Designing a minibinder against a DUF3060 domain protein

How do you grip a protein surface made largely of carboxylates and amides? That is the problem posed by this site on the DUF3060 domain-containing protein from Actinomyces urogenitalis. Such groups are comfortable in water, so a binder has to replace the hydrogen bonds it takes away. Every structure and binding verdict here comes from computation, not from experiment.

Target: MRSLPALRAAVGTMALMATAGLLTACQVSVQDAQPRAAVEATDQPAALEPSCSWIEDRAAAVPASSTDNGTYTVSQADETVRLRGRVSTVTVTGANAEVYADHIDTLVIEGANADVSVCSVGVVQVRPQAANADIEWGSASTPDVRDEGTNTDAAAHQD

Starting binder, 88 residues: QDADRVYERLVEIMQSFKRQYRSNLDPAALLESWRRVSREVAELLAELQRRYPGLDDSPAARRFKEAYKEFKEARREIRKAIRAQAAQ

The predicted pose of the binder on its target:
């Protein structure tokens, strides 16, 4: 990329556009969004990004897994996964799995002691061989829970 | 033995883990202990379901369910601590 001067010139054009109203950045920064930033810091994110911040807290430092937005199987014992975006089907077969997800259309639990935190989920199937599954979803979601397992705890997250 | 005795044993097993957890052991060691306890709990629950199907509404069963919620929460905190250490 030997066109760096041209790229800088393009950036300079952007700066020139801003400096044409020269007052904009400097004087507007006196008007800047500090009140808005303070409001953002106090309340707005949790209420407007509503039911999912508790998942980010739980999933702290869990790297996102690659998905193709189709199916994903959690098959290793003691596996922790963070699934971004919308996944059509997630099947948990490994014992002691810990799943943090944004949106799942269908969640199938076959392994023991699964711990699932999901912002929204459409269908939850807990198979007969599953025991002690814990599925918690964001309050804007109301899944169809089909529970054939033992000691299932499936509920909306409460703050 | 009856179903209530099995539930009380399950609670005792998890309370023994809770004492280890409170002693502030190394998180990796706590996770290994959690995994061992969780397998023992799963085995005893399977036996309970086989021997005494449908007996899950007693005060002992309720105490087990409460203890098990705390036991699951402990796993999340232990795993979170392990990840925090790895990030340093």
């Amino acid at each position: 990329m030997r066109s760096l001067p041209a790229l800088r010139a393009a950036v300079g054009t952007m700066a020139l556009m801003a400096t044409a109203g020269l007052l904009t950045a400097c004087q507007v920064s006196v008007q800047d969004a500090q009140p808005r930033a303070a409001v953002e810091a106090t309340d707005q994110p949790a209420a407007l990004e509503p039911s999912c911040s508790w998942i980010e807290d739980r999933a702290a430092a869990v790297p996102a897994s690659s998905t193709d937005n189709g199916t994903y199987t959690v098959s290793q014992a003691d596996e922790t996964v963070r699934l971004r975006g919308r996944v059509s089907t997630v099947t948990v077969t490994g014992a002691n799995a810990e799943v943090y997800a944004d949106h799942i259309d269908t969640l199938v639990i076959e392994g023991a002691n699964a711990d699932v935190s999901v912002c929204s989920v459409g269908v939850v199937q807990v198979r007969p061989q599953a025991a002690n599954a814990d599925i918690e979803w964001g309050s804007a979601s109301t899944p169809d829970v089909r529970d054939e397992g033992t000691n299932t705890d499936a509920a909306a997250h409460q703050d | 033995q009856d179903a209530d005795r099995v539930y009380e044993r399950l609670v005792e097993i998890m309370q023994s883990f809770k004492r280890q957890y409170r002693s502030n052991l190394d998180p990796a060691a706590l996770l290994e202990s959690w995994r061992r306890v969780s397998r023992e709990v799963a085995e005893l629950l399977a036996e309970l379901q086989r021997r005494y199907p449908g007996l899950d509404d007693s005060p002992a069963a309720r105490r087990f369910k409460e203890a098990y919620k705390e036991f699951k929460e402990a796993r999340r905190e232990i795993r979170k601590a392990i990840r925090a250490q790895a990030a340093q």

The binder faces the target with its second and third helices. Each candidate is made from, and compared with, the best design so far, which I call the baseline.

The first candidate is L31Y, at a helix 2 leucine with no steady target contact. The prediction is that binding goes up sharply, and this becomes the baseline. Y31 packs against target D78 and hydrogen-bonds to it, probably helped by a reach and a hydroxyl that leucine lacks. The binder also shifts, bringing its R79 to the backbone of target E79 and its K80 against target R58.

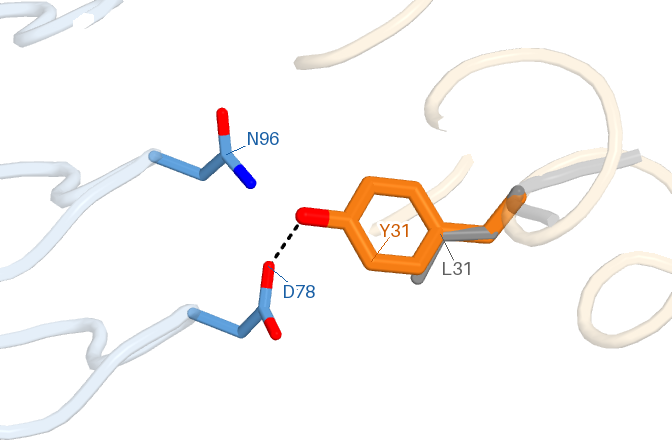
L31Y near target D78 and N96, with the old side chain gray, the new one orange and target residues blue. Only one of the repeated predictions is pictured each time, with dashes for its possible hydrogen bonds; some don't hold up in repeat predictions, and the text doesn't count them.

K18R changes a helix 1 lysine that has no lasting contact with the target. It yields a looser binder in the model. The arginine finds no partner either, and although the pose shifts, the contacts don't explain the loss.

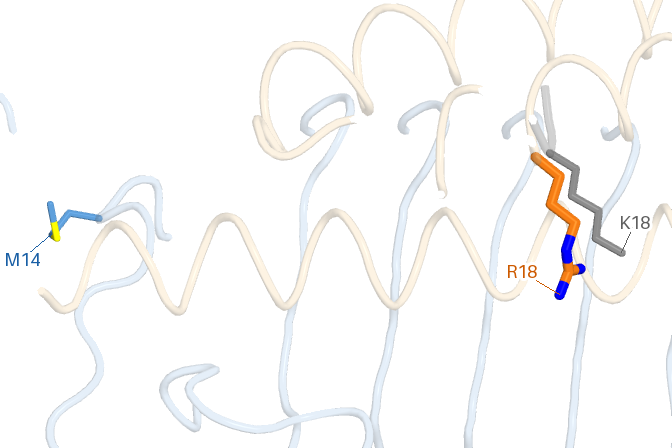
K18R, shown with target M14.

E73D and R79D come together in helix 3. E73 has no steady target contact, while R79 forms a salt bridge with target E98 and hydrogen-bonds to T80 and the backbone of D78, E79 and N96. The pair seems to hurt predicted binding badly. No reliable pose emerges. An aspartate facing acids and backbone carbonyls is the natural suspect, though E73D may contribute.

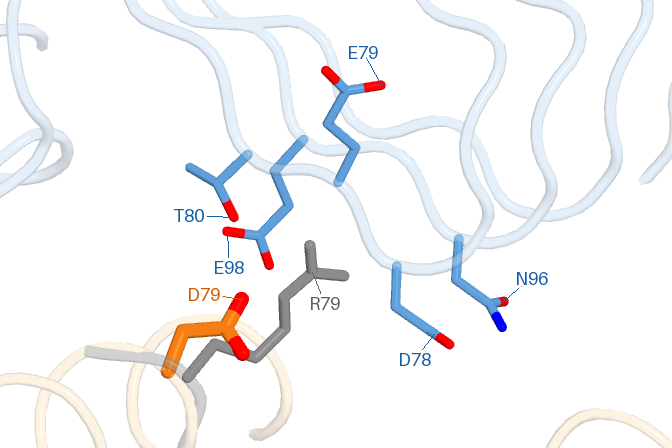
R79D on the baseline pose, with target D78, E79, T80, N96 and E98.

K72Y replaces a helix 3 lysine that pairs with target D134 and hydrogen-bonds to the N132 backbone. The target is expected to find this a much looser partner. The model cannot place the binder confidently, perhaps because tyrosine is too bulky for this spot.

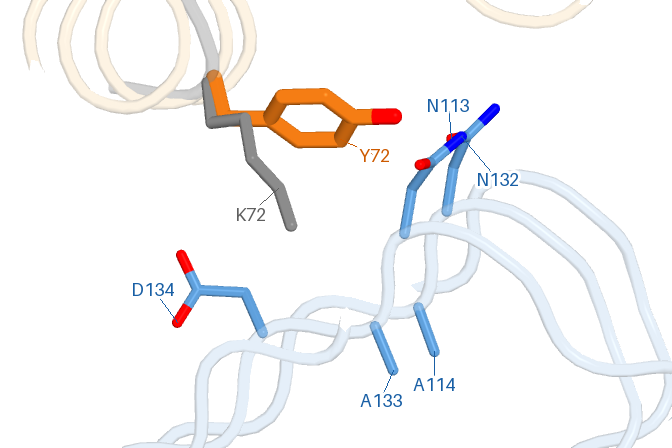
K72Y on the baseline pose, with target N113, N132 and D134.

Next are E70L and K80E, both in helix 3. E70 holds nothing on the target, whereas K80 hydrogen-bonds to the target's D57 backbone and rests against R58. Computed binding goes down. Neither new residue engages, and binder R83 loses its hold on target R58, A60 and V62. Glutamate cannot donate lysine's hydrogen bond, a plausible cause, but the mutations are not separated.

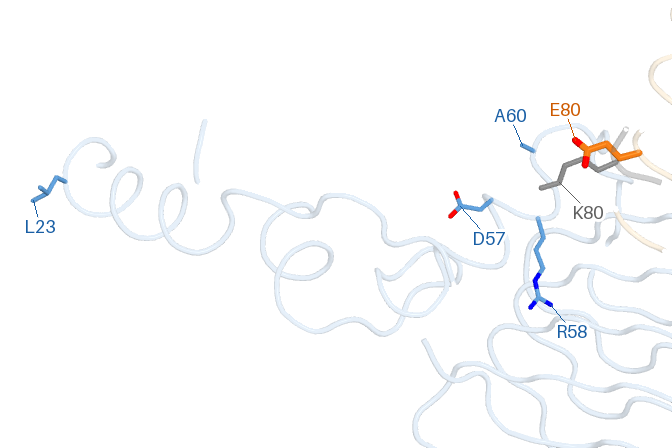
K80E, with target D57, R58 and A60.

R79H alters the arginine linking target E98, T80 and the nearby backbone. It yields a far looser binder, by prediction. Histidine still packs on and hydrogen-bonds to E98, but the other links vanish. It is probably too short, with too few donors, to span them.

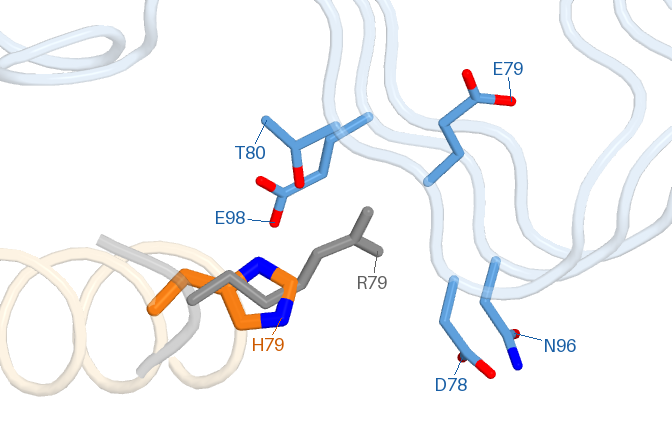
R79H, with target D78, E79, T80, N96 and E98.

N24K, at a loop position without steady target contact, is paired with R79Q at that same arginine. The combination seems to hurt modelled binding severely. The binder docks differently, with K24 unengaged and Q79 only grazing target R58, A61, V62 and Y100. Losing the arginine's network is the likelier cause.

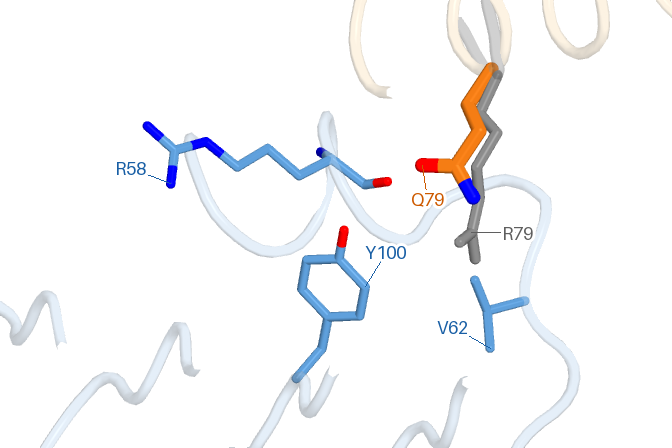
R79Q, with target R58, V62 and Y100.

S23R changes another unengaged loop residue, and R83Q changes the helix 3 arginine that hydrogen-bonds to the backbone of target R58 and A60 and lies against V62. The target should find this a much weaker partner, according to the model. In a different pose, R23 finds nothing and Q83 simply leans on target A61. The missing backbone bonds may be responsible, though this pair cannot establish that.

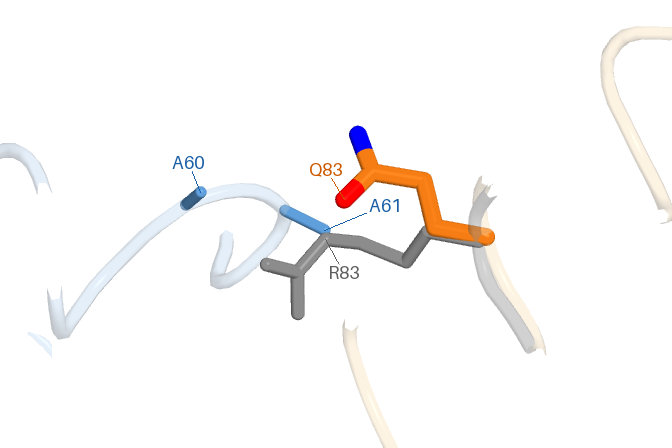
R83Q, with target A60 and A61.

R83Y changes that backbone-binding arginine alone. Predicted binding drops steeply. Again the binder sits differently and the new residue only packs against target A61. This suggests that the site needs arginine's flexible reach and multiple donors.

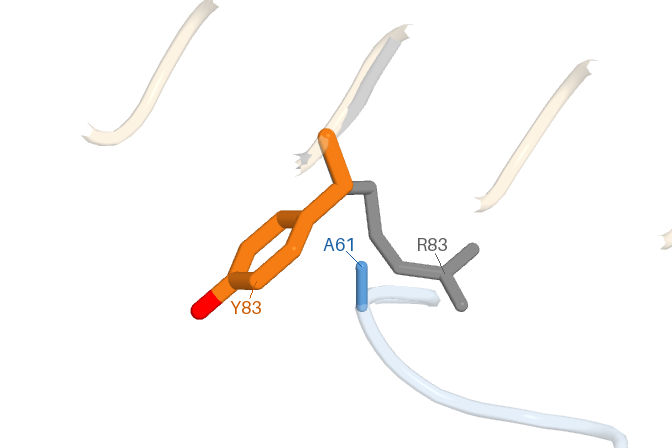
R83Y, with target A61.

Y31N swaps out the tyrosine bonded to target D78. It yields a much looser binder in the calculation. N31 makes no steady contact, and binder R79 slips off target D78 and E79. Polarity alone seems insufficient: the tyrosine probably supplies reach and helps keep R79 seated.

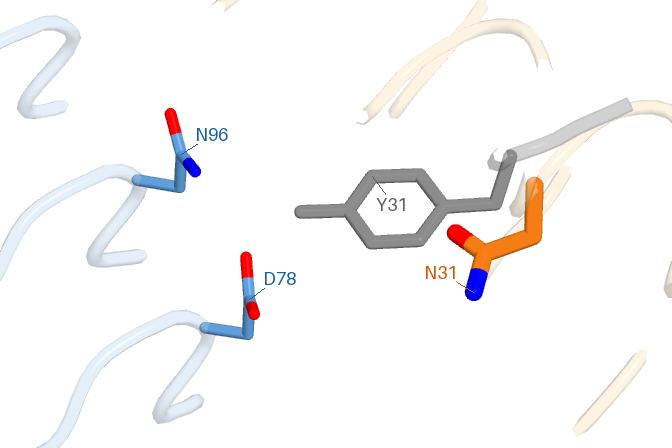
Y31N, with target D78 and N96.

R75Q comes with R79K. In helix 3, R75 forms salt bridges with target E98 and D115 and bonds to the N113 backbone, beside R79's network. The pair seems to hurt predicted binding. Q75 bonds to the target's N96 backbone, while K79 retains hydrogen bonds to T80 and the D78 and N96 backbone but no salt bridge with E98. The loss is milder than for the earlier R79 replacements, so lysine may be a partial substitute.

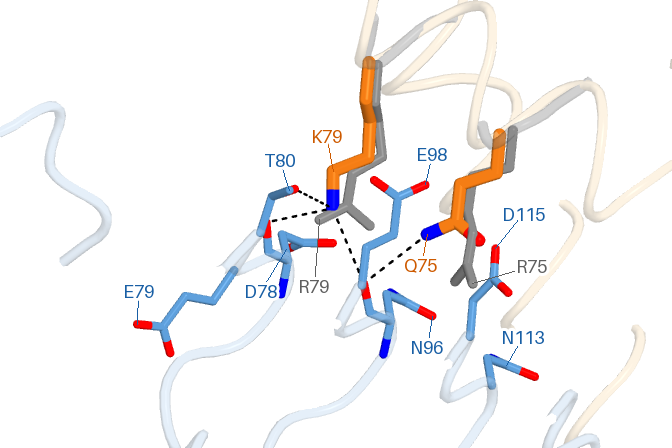
R75Q and R79K, with target D78, T80, N96, E98 and D115.

A74G changes a helix 3 alanine with no steady target contact. The target is predicted to find this a looser partner. Glycine makes no contact either, and binder K80 leaves target R58. Glycine's tendency to destabilize helices is a possible explanation.

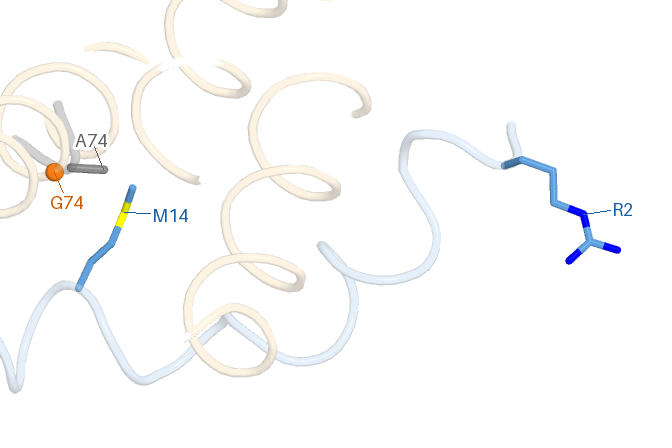
A74G, with target R2 and M14.

Y21M replaces a helix 1 tyrosine that just brushes target R2, and R75I replaces the arginine bridging target E98 and D115. Predicted binding stays about the same, and the baseline is kept. Neither new residue engages, but the binder shifts so that its S38 bonds to target N96 and N113, and its Y68 to N113. Those gains may offset the lost salt bridges.

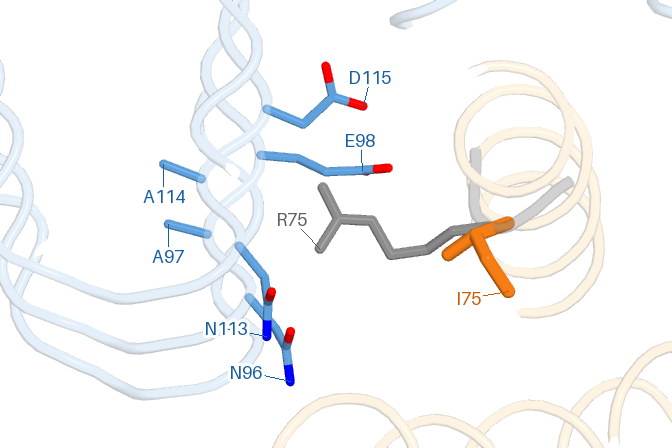
R75I, with target N96, E98, N113 and D115.

R79Q now appears alone, at the arginine spanning target D78, E79, T80, N96 and E98. It yields a far weaker binder in the model. Of those links, glutamine keeps only the hydrogen bond to T80, and binder R75 and K80 lose contacts too. The large loss therefore does not require N24K, and a shorter, neutral donor seems inadequate here.

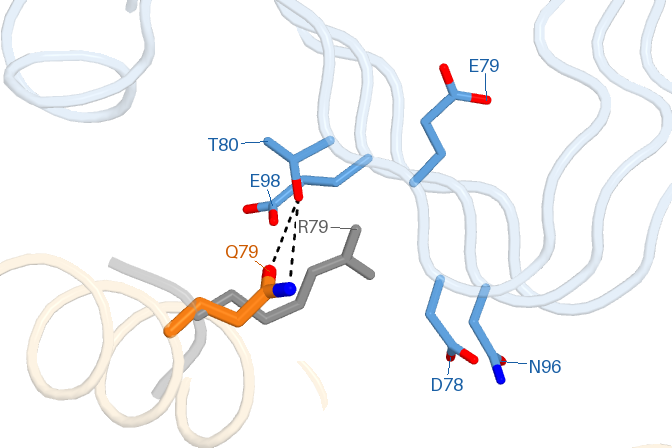
R79Q, with target D78, E79, T80, N96 and E98.

R35Q changes a helix 2 arginine that forms a salt bridge with target D78. It seems to hurt binding, as computed. Q35 still hydrogen-bonds to D78 in a shifted pose, which suggests that the charge itself is useful.

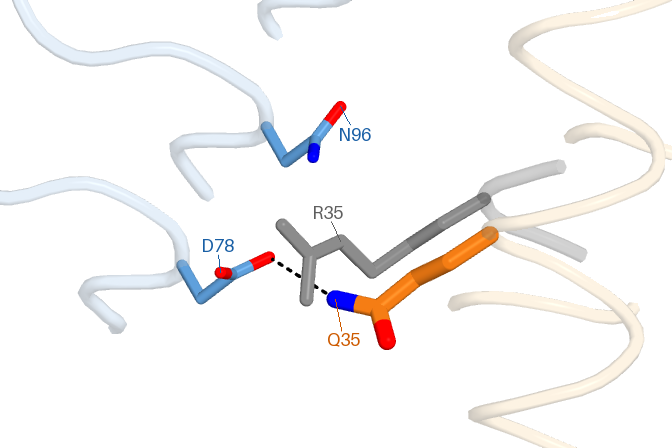
R35Q, with target D78 and N96.

R76F replaces a helix 3 arginine that pairs with target D115 and E136 while lying against the like-charged R58. The target is expected to find this a much looser partner. The binder docks differently, with F76 against R58 and no salt bridges of its own. Those bridges apparently outweigh any repulsion.

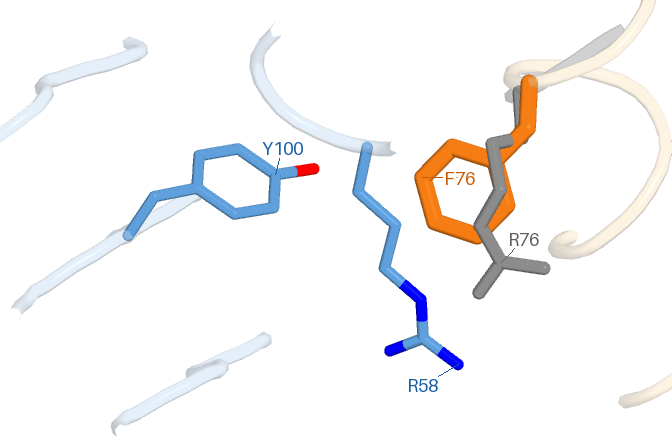
R76F, with target R58 and Y100.

Y68M and K72H sit a turn apart in helix 3. Y68 only skims target N113, N132 and N151, and K72 holds target D134 and the N132 backbone. Predicted binding goes up, and both mutations enter the baseline. M68 packs against N132. H72 gives up the salt bridge but keeps the backbone bond and packs against N113 and D134, while binder F64 settles on target N151. Closer packing is a reasonable explanation, with histidine perhaps fitting where the larger tyrosine does not. Neither mutation can be credited alone.

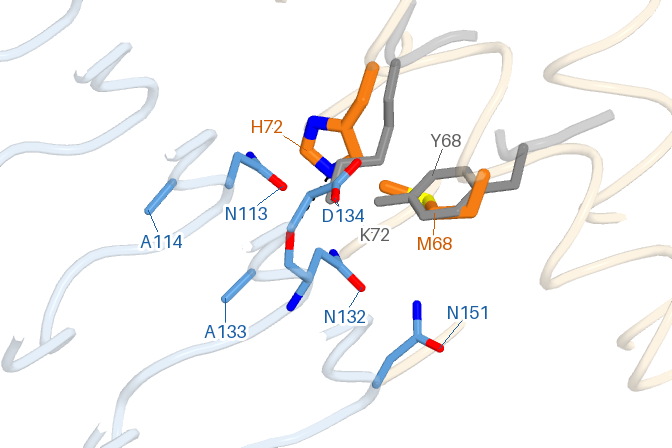
Y68M and K72H, with target N113, N132, D134 and N151.

L45F changes a helix 2 leucine resting on target T150, and R83N changes the arginine holding the target's R58 and A60 backbone. Together they yield a much looser binder, by prediction. F45 adds contact with target N151, but N83 only packs against A61, and binder Y31 loses its bond to target D78. Given R83Y, I suspect the lost arginine, though L45F is not tested separately.

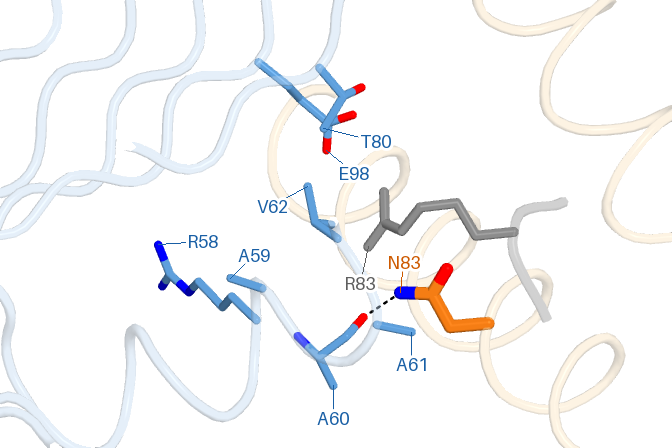
R83N, with target R58, A60, A61 and V62.

The best design overall carries L31Y, Y68M and K72H. It has a confidently modelled interface and is predicted to bind far better than the start.

Final binder: QDADRVYERLVEIMQSFKRQYRSNLDPAALYESWRRVSREVAELLAELQRRYPGLDDSPAARRFKEAMKEFHEARREIRKAIRAQAAQ

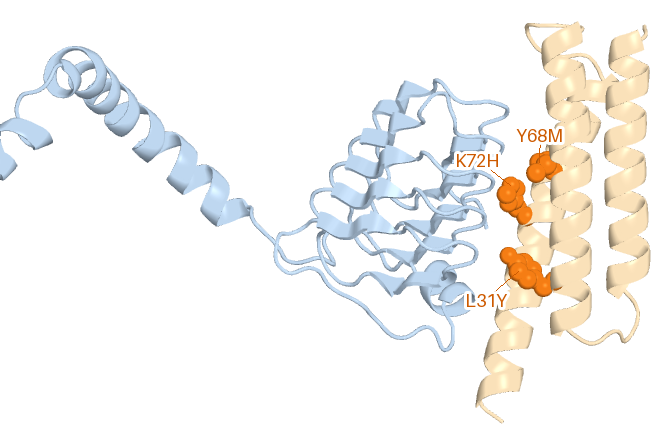
The final complex, with the target pale blue, the binder pale orange and the mutated side chains as orange spheres.

For this target, the predictions favor long, positively charged donors that reach both carboxylates and exposed backbone. On the binder, that means arginine at 79 for target E98, T80 and the nearby backbone, at 83 for the R58 and A60 backbone, and at 76 for D115. Target D78 is best served by tyrosine at binder position 31 and arginine at 35. Lysine at 80 looks worth keeping, on weaker evidence, while R75 appears replaceable in at least one combination. Near target N113, N132 and D134, the predictions favor methionine at binder position 68 together with histidine at 72. They argue against shorter, neutral or acidic replacements for the key arginines, tyrosine at 72, and glycine at 74 within the main binding helix.